Sequence edits in a minibinder designed against CcmA

Target, the heme ABC exporter ATP-binding protein CcmA from Pseudomonadota: MALLSLVEVEDLSCERGGRRIFRGLSFAVAAGMALTLEGPNGAGKTSVLRIISGLLNQEIGEVRIHAGAGYVVSDPEERGRLAGWIGHHDGAKGQLTVIDNARFFASLYGSRVDLVSVLDRVGLKRLADVPAQYLSAGQRKRLGLARLILSGRALWLLDEPLSSLDAAGRRLTAELIGQHCDDGGIAIVATHETLGLDATRFFIGNT

Starting minibinder, 75 residues: MYKYSFKEGEMEAELISSKNKAAFYYEYKGYQQYLVFNKKLTKKEIKKIIKLVKKYGDDPKKLFKKLLKLIKKII

Computed backbone of the complex, before any changes:
């Protein structure tokens, strides 16, 4: 895992459909830390994640990702290559099995990790031969977590990672995020639920 | 664990430092700032952060730039 030292967002604003969603948003998340973005739906949580990954342009502000040896990345496309993403869509091919999707993800990221081990870690080992289109919403989330692990990325951007999960799935997700940070990674999580981690909470909303 | 809270008019700030982690929060006139890092702050570092808040607390953009410069030196 190629480590990052800091993710910083400075004086960020976002506009959608001619309306400002938020402004004056600044934060910095150092290696080993998780930050939760909280607030009502429509407050801009997903937009912040999309801006960090370069999928959405901010109205005002700067995004900088710091790598080793003083290397700083601000270009949106380059930022996107530094981040692993879990969102509403997991990028899985519905007609491929769980294990074939994991193989596809591993090929995409150049991962040599044992695929069965990753699927076991996310609780999908017994479903390895099931086409992804037959997975429940919670099982699709677990497949997205597998992709995130296989990405090998130091920056994790997670959009509502607890939605559709039972208590065991939520606990697993929190444990995976915690371990990622313990390994020196960074996580930024858009959520309306508590993670059960010692994570710093950032509330987006009433400005 | 150390916790510092500061309120002056509409400006609000909080600094928390524990065994291995620190977090800073600031809000003023719609500007929100958060810094989180994986280090226990020394008394000197805490004092420097507090001084910056007191000096630049009414100028969110300058405050954040100064805080970032300090944090990059700390981490």
């Amino acid at each position: 895992m190629a480590l990052l030292s800091l993710v910083e967002v400075e004086d960020l604003s976002c506009e959608r459909g001619g309306r400002r969603i938020f402004r004056g948003l600044s934060f910095a998340v150092a290696a080993g830390m998780a930050l939760t973005l909280e607030g009502p739906n429509g407050a801009g949580k997903t937009s912040v994640l999309r801006i960090i990954s370069g999928l959405l342009n901010q109205e005002i502000g700067e995004v900088r990702i710091h790598a080793g040896a003083g290397y700083v990345v601000s270009d949106p496309e380059e930022r996107g290559r530094l981040a692993g993403w879990i969102g509403h869509h997991d990028g899985a091919k519905g007609q491929l099995t769980v294990i074939d999707n994991a193989r596809f993800f591993a090929s995409l990221y150049g991962s040599r990790v044992d695929l069965v081990s990753v699927l076991d870690r996310v609780g999908l080992k017994r479903l390895a031969d099931v086409p992804a289109q037959y997975l429940s919403a919670g099982q699709r989330k677990r497949l997205g977590l597998a992709r995130l692990i296989l990405s090998g990325r130091a920056l994790w951007l997670l959009d509502e990672p607890l939605s559709s999960l039972d208590a065991a799935g939520r606990r697993l997700t929190a444990e995976l995020i915690g371990q990622h940070c313990d390994d020196g990674g960074i996580a930024i999580v858009a959520t309306h639920e508590t993670l059960g981690l010692d994570a710093t909470r950032f509330f987006i909303g009433n400005t | 664990m150390y916790k510092y809270s500061f309120k002056e008019g509409e400006m609000e700030a909080e600094l928390i430092s524990s065994k291995n982690k620190a977090a800073f929060y600031y809000e003023y006139k719609g500007y929100q700032q958060y810094l989180v890092f994986n280090k226990k702050l020394t008394k000197k570092e805490i004092k420097k952060i507090i001084k910056l808040v007191k000096k630049y607390g009414d100028d969110p953009k300058k405050l954040f730039k100064k805080l970032l410069k300090l944090i990059k030196k700390i981490i």

The site lay along an exposed β-strand edge of the target. Binder strand 4 paired with it through backbone hydrogen bonds from Q32, Y34 and V36 to target G24, S26, A28 and A30. On one side, binder strand 3 reached target M33, D198 and T200. On the other, binder helix 2 lay across target L6, F27 and the acidic E8, E10 and D11.

All structures and changes in binding were computed, and none was confirmed by measurement. Each mutant was compared with the parent sequence, meaning the best design up to that point, which was replaced only when a mutant improved on it.

L68K was checked in silico and looked like a large downgrade. The leucine in helix 2 had packed against target E8. The lysine formed salt bridges with target E8 and E10, but came close to the positively charged target R64. Binder K65 lost its own bridge to E10, and strand 4 lost packing on target A28 and V29. Repulsion and competition for the same acid may have outweighed the new bridges.

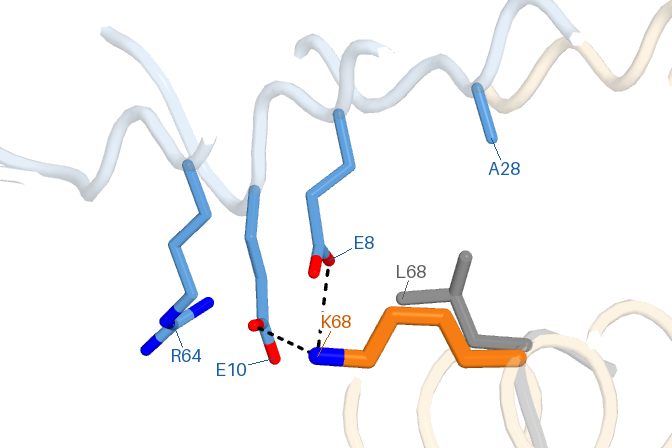
L68K with target E8, E10, A28 and R64, showing the old side chain in gray, the new one in orange and target residues in blue. These views use one predicted model apiece and draw its polar contacts as dashes; the discussion ignores those that don't recur across predictions.

The combination of E27L, Q33R and L35F was likely to be highly detrimental to binding, relative to the parent sequence. Binder Q33 and L35 had rested on target S26 and A28, while E27 had made no stable contact. The mutant could not be placed reliably on the target. Bulkier side chains may have crowded the paired strands, although no edit was isolated.

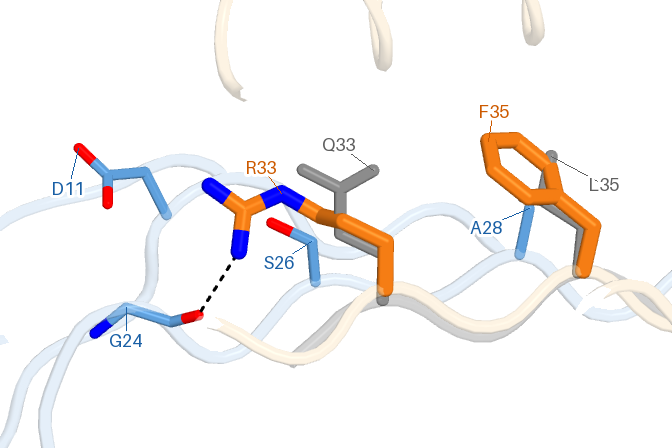
Q33R and L35F with target D11, G24, S26 and A28.

When N38Y and F64S were tried together, binding dropped sharply, per the model. Binder N38 had lain against target M33, and F64 had covered target E10, S26 and F27. No dependable bound arrangement emerged. Serine could not supply the broad nonpolar face of phenylalanine, which was one plausible cause, but the larger loop residue may also have interfered.

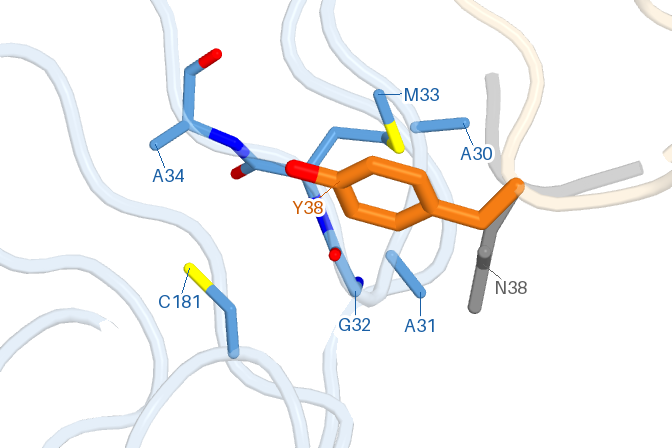
N38Y, laid onto the parent's pose, with target A30, A31, G32 and M33.

An in silico check of L35Q with I75L pointed to a large downgrade. Binder Q35 still touched target A28, while the terminal residue 75 moved from target L6 to A30. Binder V36 lost its backbone hydrogen bond to target A30 and its packing on V29, and binder K65 lost its salt bridge. The combined edits appeared to loosen one end of the strand pairing.

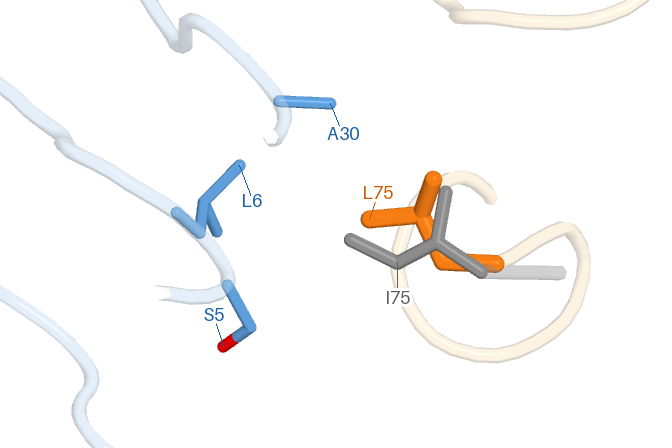
I75L with target S5, L6 and A30.

G30S, V36S and F64H together were likely to be very harmful to binding. Binder G30 had only grazed target R23 and G24, but V36 had packed against target V29, M33 and T200, and F64 had been a broad contact from the helix. The model found no trustworthy placement. Making both hydrophobic residues polar probably removed important packing, though their separate costs were unknown.

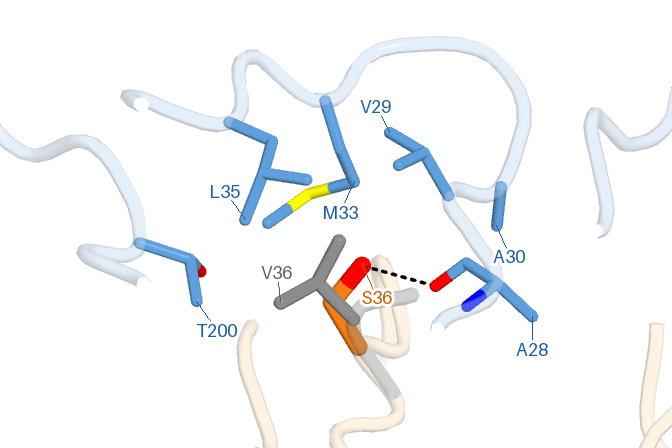
V36S with target A28, V29, A30, M33, L35 and T200.

With Q32F, N38H and L68Q, modelled binding fell steeply. Binder Q32 had hydrogen-bonded to the backbone of target F203 in addition to pairing with the edge strand, and a phenylalanine side chain could offer no such bond. The other edits altered the contacts with target M33 and E8. The bound position was too uncertain to show which change mattered most.

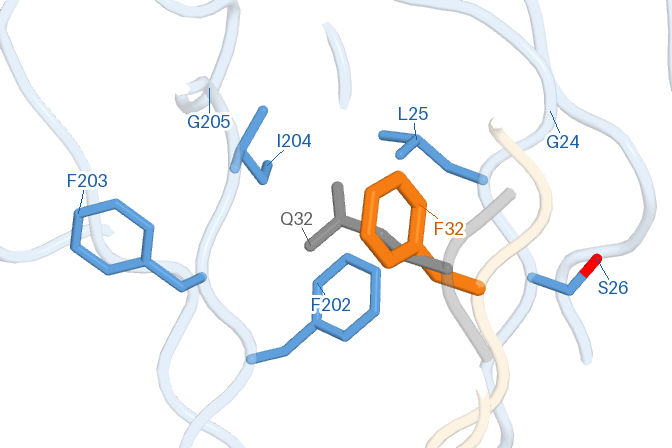
Q32F with target G24, L25, S26, F202, F203 and I204.

N20G with Q33I looked like an upgrade in silico. Binder loop position 20 had no stable target contact before or after, and I33 touched target S26 less than the glutamine had. Binder F64 gained packing on target V9. The contacts did not clearly explain the result, although isoleucine favors β-strands and glycine can ease a turn. Both edits entered the parent sequence.

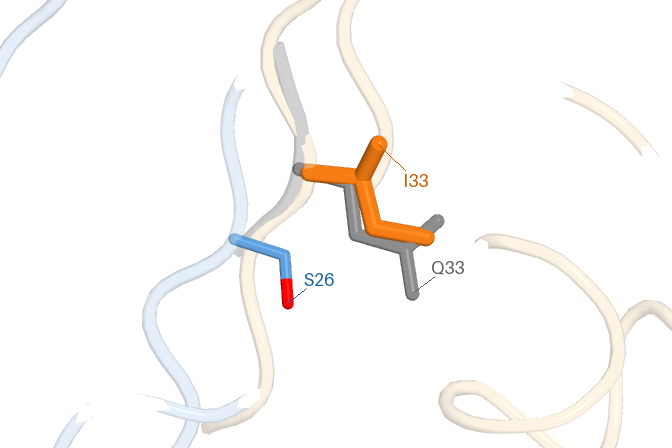
Q33I with target S26.

F37W was likely neutral for binding, relative to the new parent sequence. Both rings only brushed target A30 and M33. This strand 4 side chain evidently lay at the margin of the interface, where extra aromatic area found little to cover. F37 was retained.

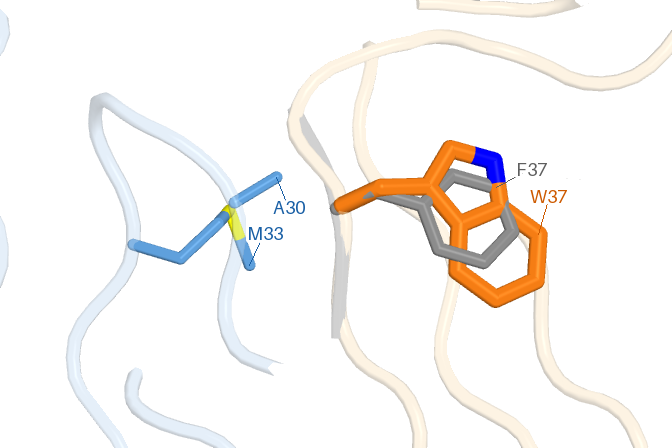
F37W with target A30 and M33.

Introducing A23H, F24M and N38D lowered binding, per the model. Binder H23 kept the contact with target T200, D38 kept that with target M33, and M24 made a slight new approach to target F202. No lost contact accounted for the decline. A charge beside the nonpolar M33, or altered packing within the binder, could have contributed.

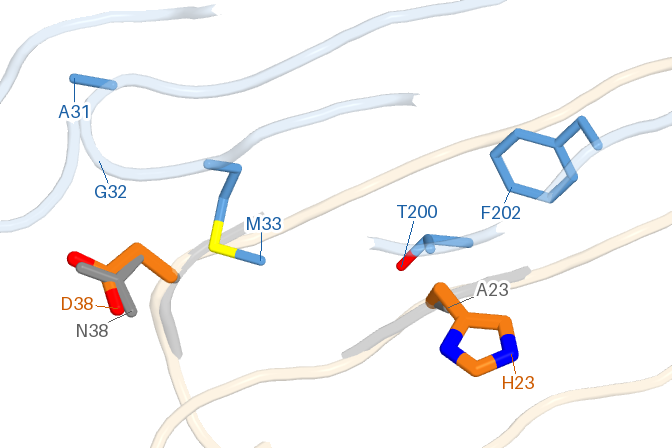
N38D and A23H with target A31, G32, M33, T200 and F202.

Q32E, F37Y and L68M were checked together in silico and appeared to be a downgrade. Binder E32 preserved the strand pairing but lost the hydrogen bond to the backbone of target F203, consistent with a carboxylate being unable to donate one. Binder Y37 stayed marginal, and V36 left target T200. Added packing from M68 on target A28, and from other binder residues on target F202 and I204, apparently did not compensate.

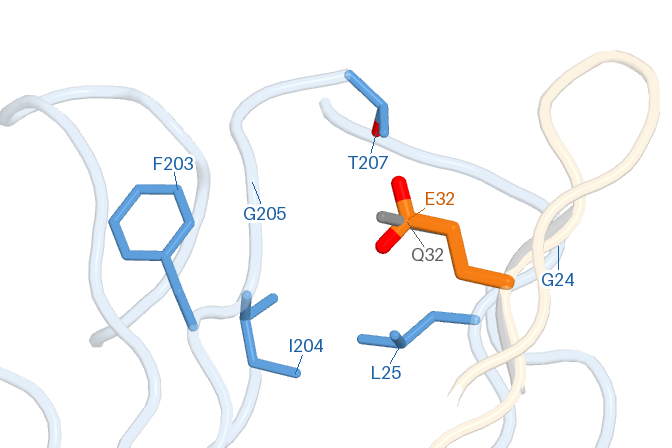
Q32E with target G24, L25, F203, I204 and G205.

The set A23N, Y31H and I71Q was likely beneficial for binding. Binder N23 kept the alanine's packing on target T200 and added a hydrogen bond, a suitable pairing of amide and hydroxyl. Binder H31 exchanged packing on target R23 for a hydrogen bond, while Q71 lightly touched target L6, A28 and A30. Binder N38 also gained packing on target A30 and a hydrogen bond to the backbone of A31. The added polar contacts may have produced the gain, and all three edits were carried forward.

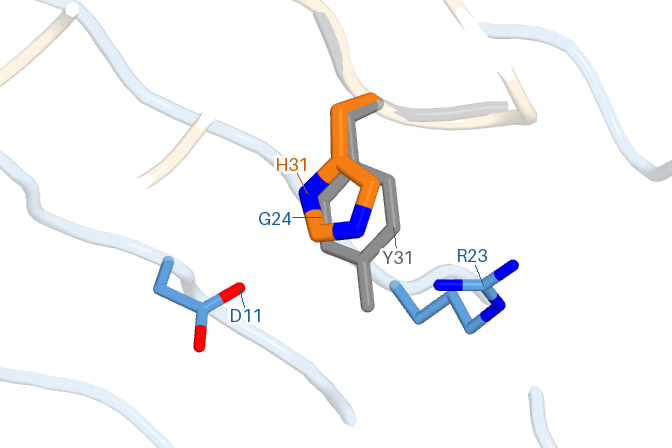
Y31H with target D11, R23 and G24.

When V36P was tried, binding dropped greatly, per the model. The proline still packed on target M33 and T200, but the valine's backbone hydrogen bonds to target A28 and A30 disappeared, as did the bond from binder Y34 to A28. Proline lacks a backbone NH and distorts β-strands, so this single edit suggested that side-chain packing could not substitute for strand pairing.

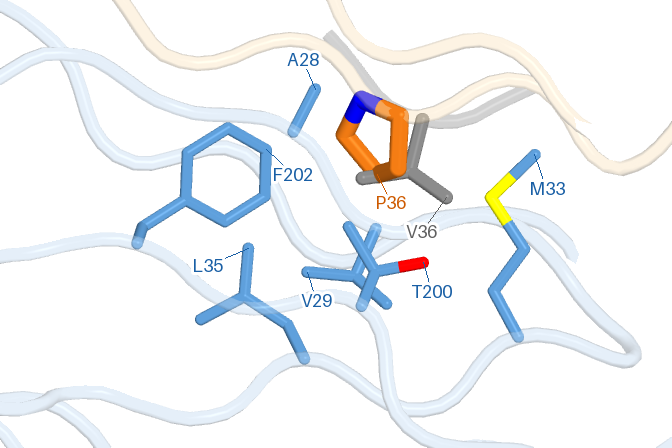
V36P with target A28, V29, M33, L35, T200 and F202.

In silico, N23Y with F37M and Q71L looked like a wash. Binder Y23 gave up the hydrogen bond to target T200 but spread onto M33 and A199, L71 packed on target L6, and M37 remained peripheral. Binder N38 shifted to target G32, losing its contacts with A30 and A31, and V36 left target T200. New packing seemed to balance these losses, and the parent sequence was kept.

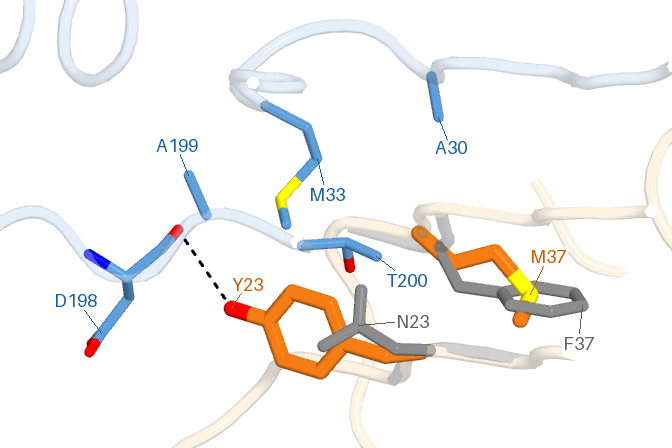
N23Y and F37M with target A30, M33, D198, A199 and T200.

Y34L was likely to benefit binding, relative to the parent sequence. The leucine kept the backbone hydrogen bonds to target S26 and A28 and the packing on F202, and also reached T200. Binder Y25 now packed on target F202 too. The smaller, branched side chain probably fitted this largely nonpolar patch better and left room for the neighboring ring. The edit was adopted.

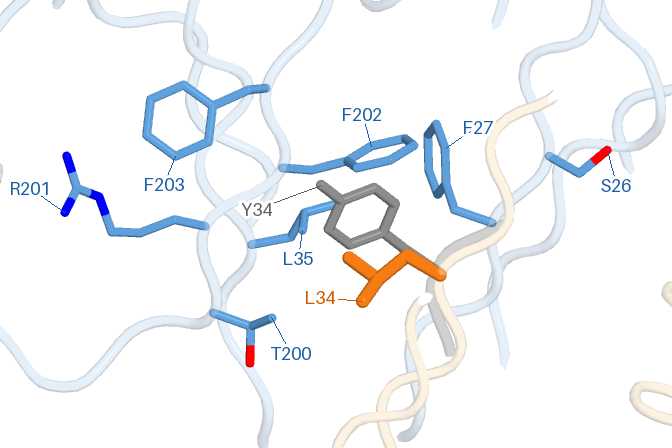
Y34L with target S26, F27, L35, T200, R201 and F202.

Trying F37Y, N38I and K61R produced a large fall in modelled binding. Binder R61 preserved the salt bridge with target D11, and Y37 made no stable contact. Binder I38 still touched target M33 but lost A30 and the hydrogen bond to A31. Binder N23 left target T200, and K21 left M33. Despite small gains at target D11 and E8, this end of the interface opened, possibly because the loop had lost its amide.

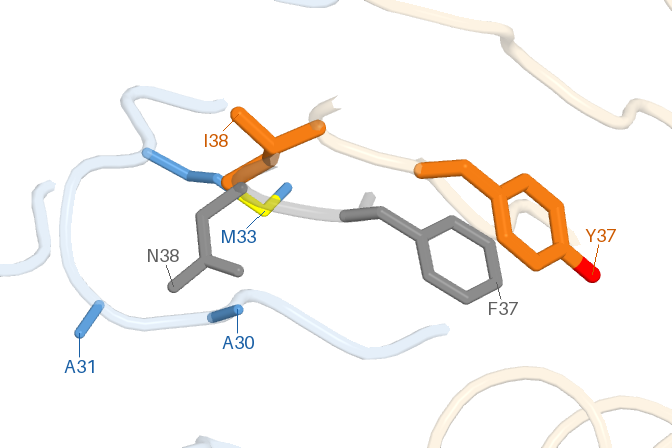
N38I and F37Y with target A30, A31 and M33.

K29A, G30A and F37I, checked together in silico, looked like a downgrade. Binder position 29 lost its backbone hydrogen bond to target R23, and binder I75 lost contact with target A30. Positions 30 and 37 still made only glancing contacts. Since alanine has the same backbone groups as lysine, the lost bond suggested a reshaped turn, perhaps from replacing the flexible glycine.

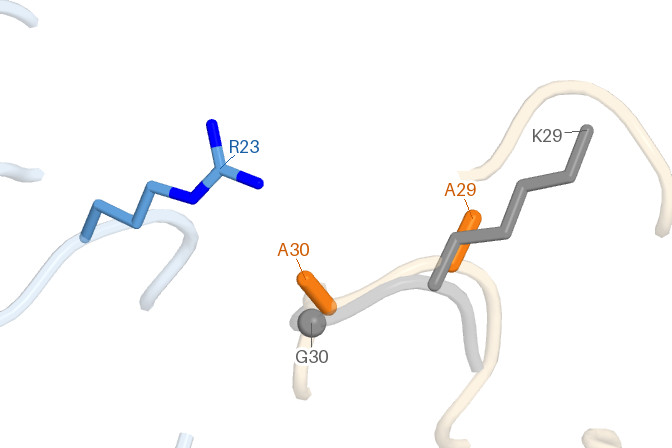
G30A and K29A with target R23.

The best design overall carried N20G, A23N, Y31H, Q33I, Y34L and I71Q. It was predicted to bind far better than the starting design, with a confidently modelled interface, although the hydrogen bond from binder H31 to target R23 was absent from the final structure.

Final sequence: MYKYSFKEGEMEAELISSKGKANFYYEYKGHQILLVFNKKLTKKEIKKIIKLVKKYGDDPKKLFKKLLKLQKKII

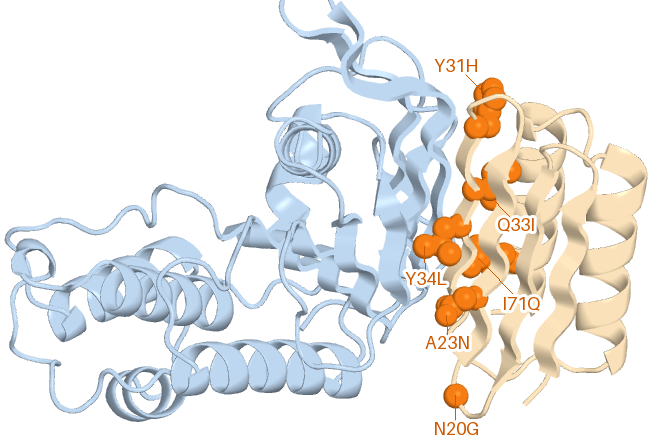
The whole final complex, with the target in pale blue, the binder in pale orange and side chains that differ from the start as orange spheres.

Overall, the predictions favored a binder that extended the target's sheet, with unbroken backbone pairing from binder positions 32, 34 and 36 to target G24 through A30. They favored glutamine at 32 to reach the backbone of target F203, leucine at 34 against target T200 and F202, and valine at 36 against target V29 and M33. Asparagine at binder 23 and 38 supplied hydrogen bonds to target T200 and A31, although tyrosine at 23 was tolerated in one combination. On the helix, the favored arrangement kept F64 over target F27 and L68 on target E8, with K61, K65 and K72 paired with target D11, E10 and E8. Binder position 37 contributed little direct contact.

The clearest changes to avoid were proline at binder 36 and lysine at 68, each predicted to be very costly alone. Evidence from combined edits also weighed, less certainly, against polar replacements at binder 36 and 64, loss of the amides at 32 and 38, replacement of L35, and alanines in the turn at 29 and 30.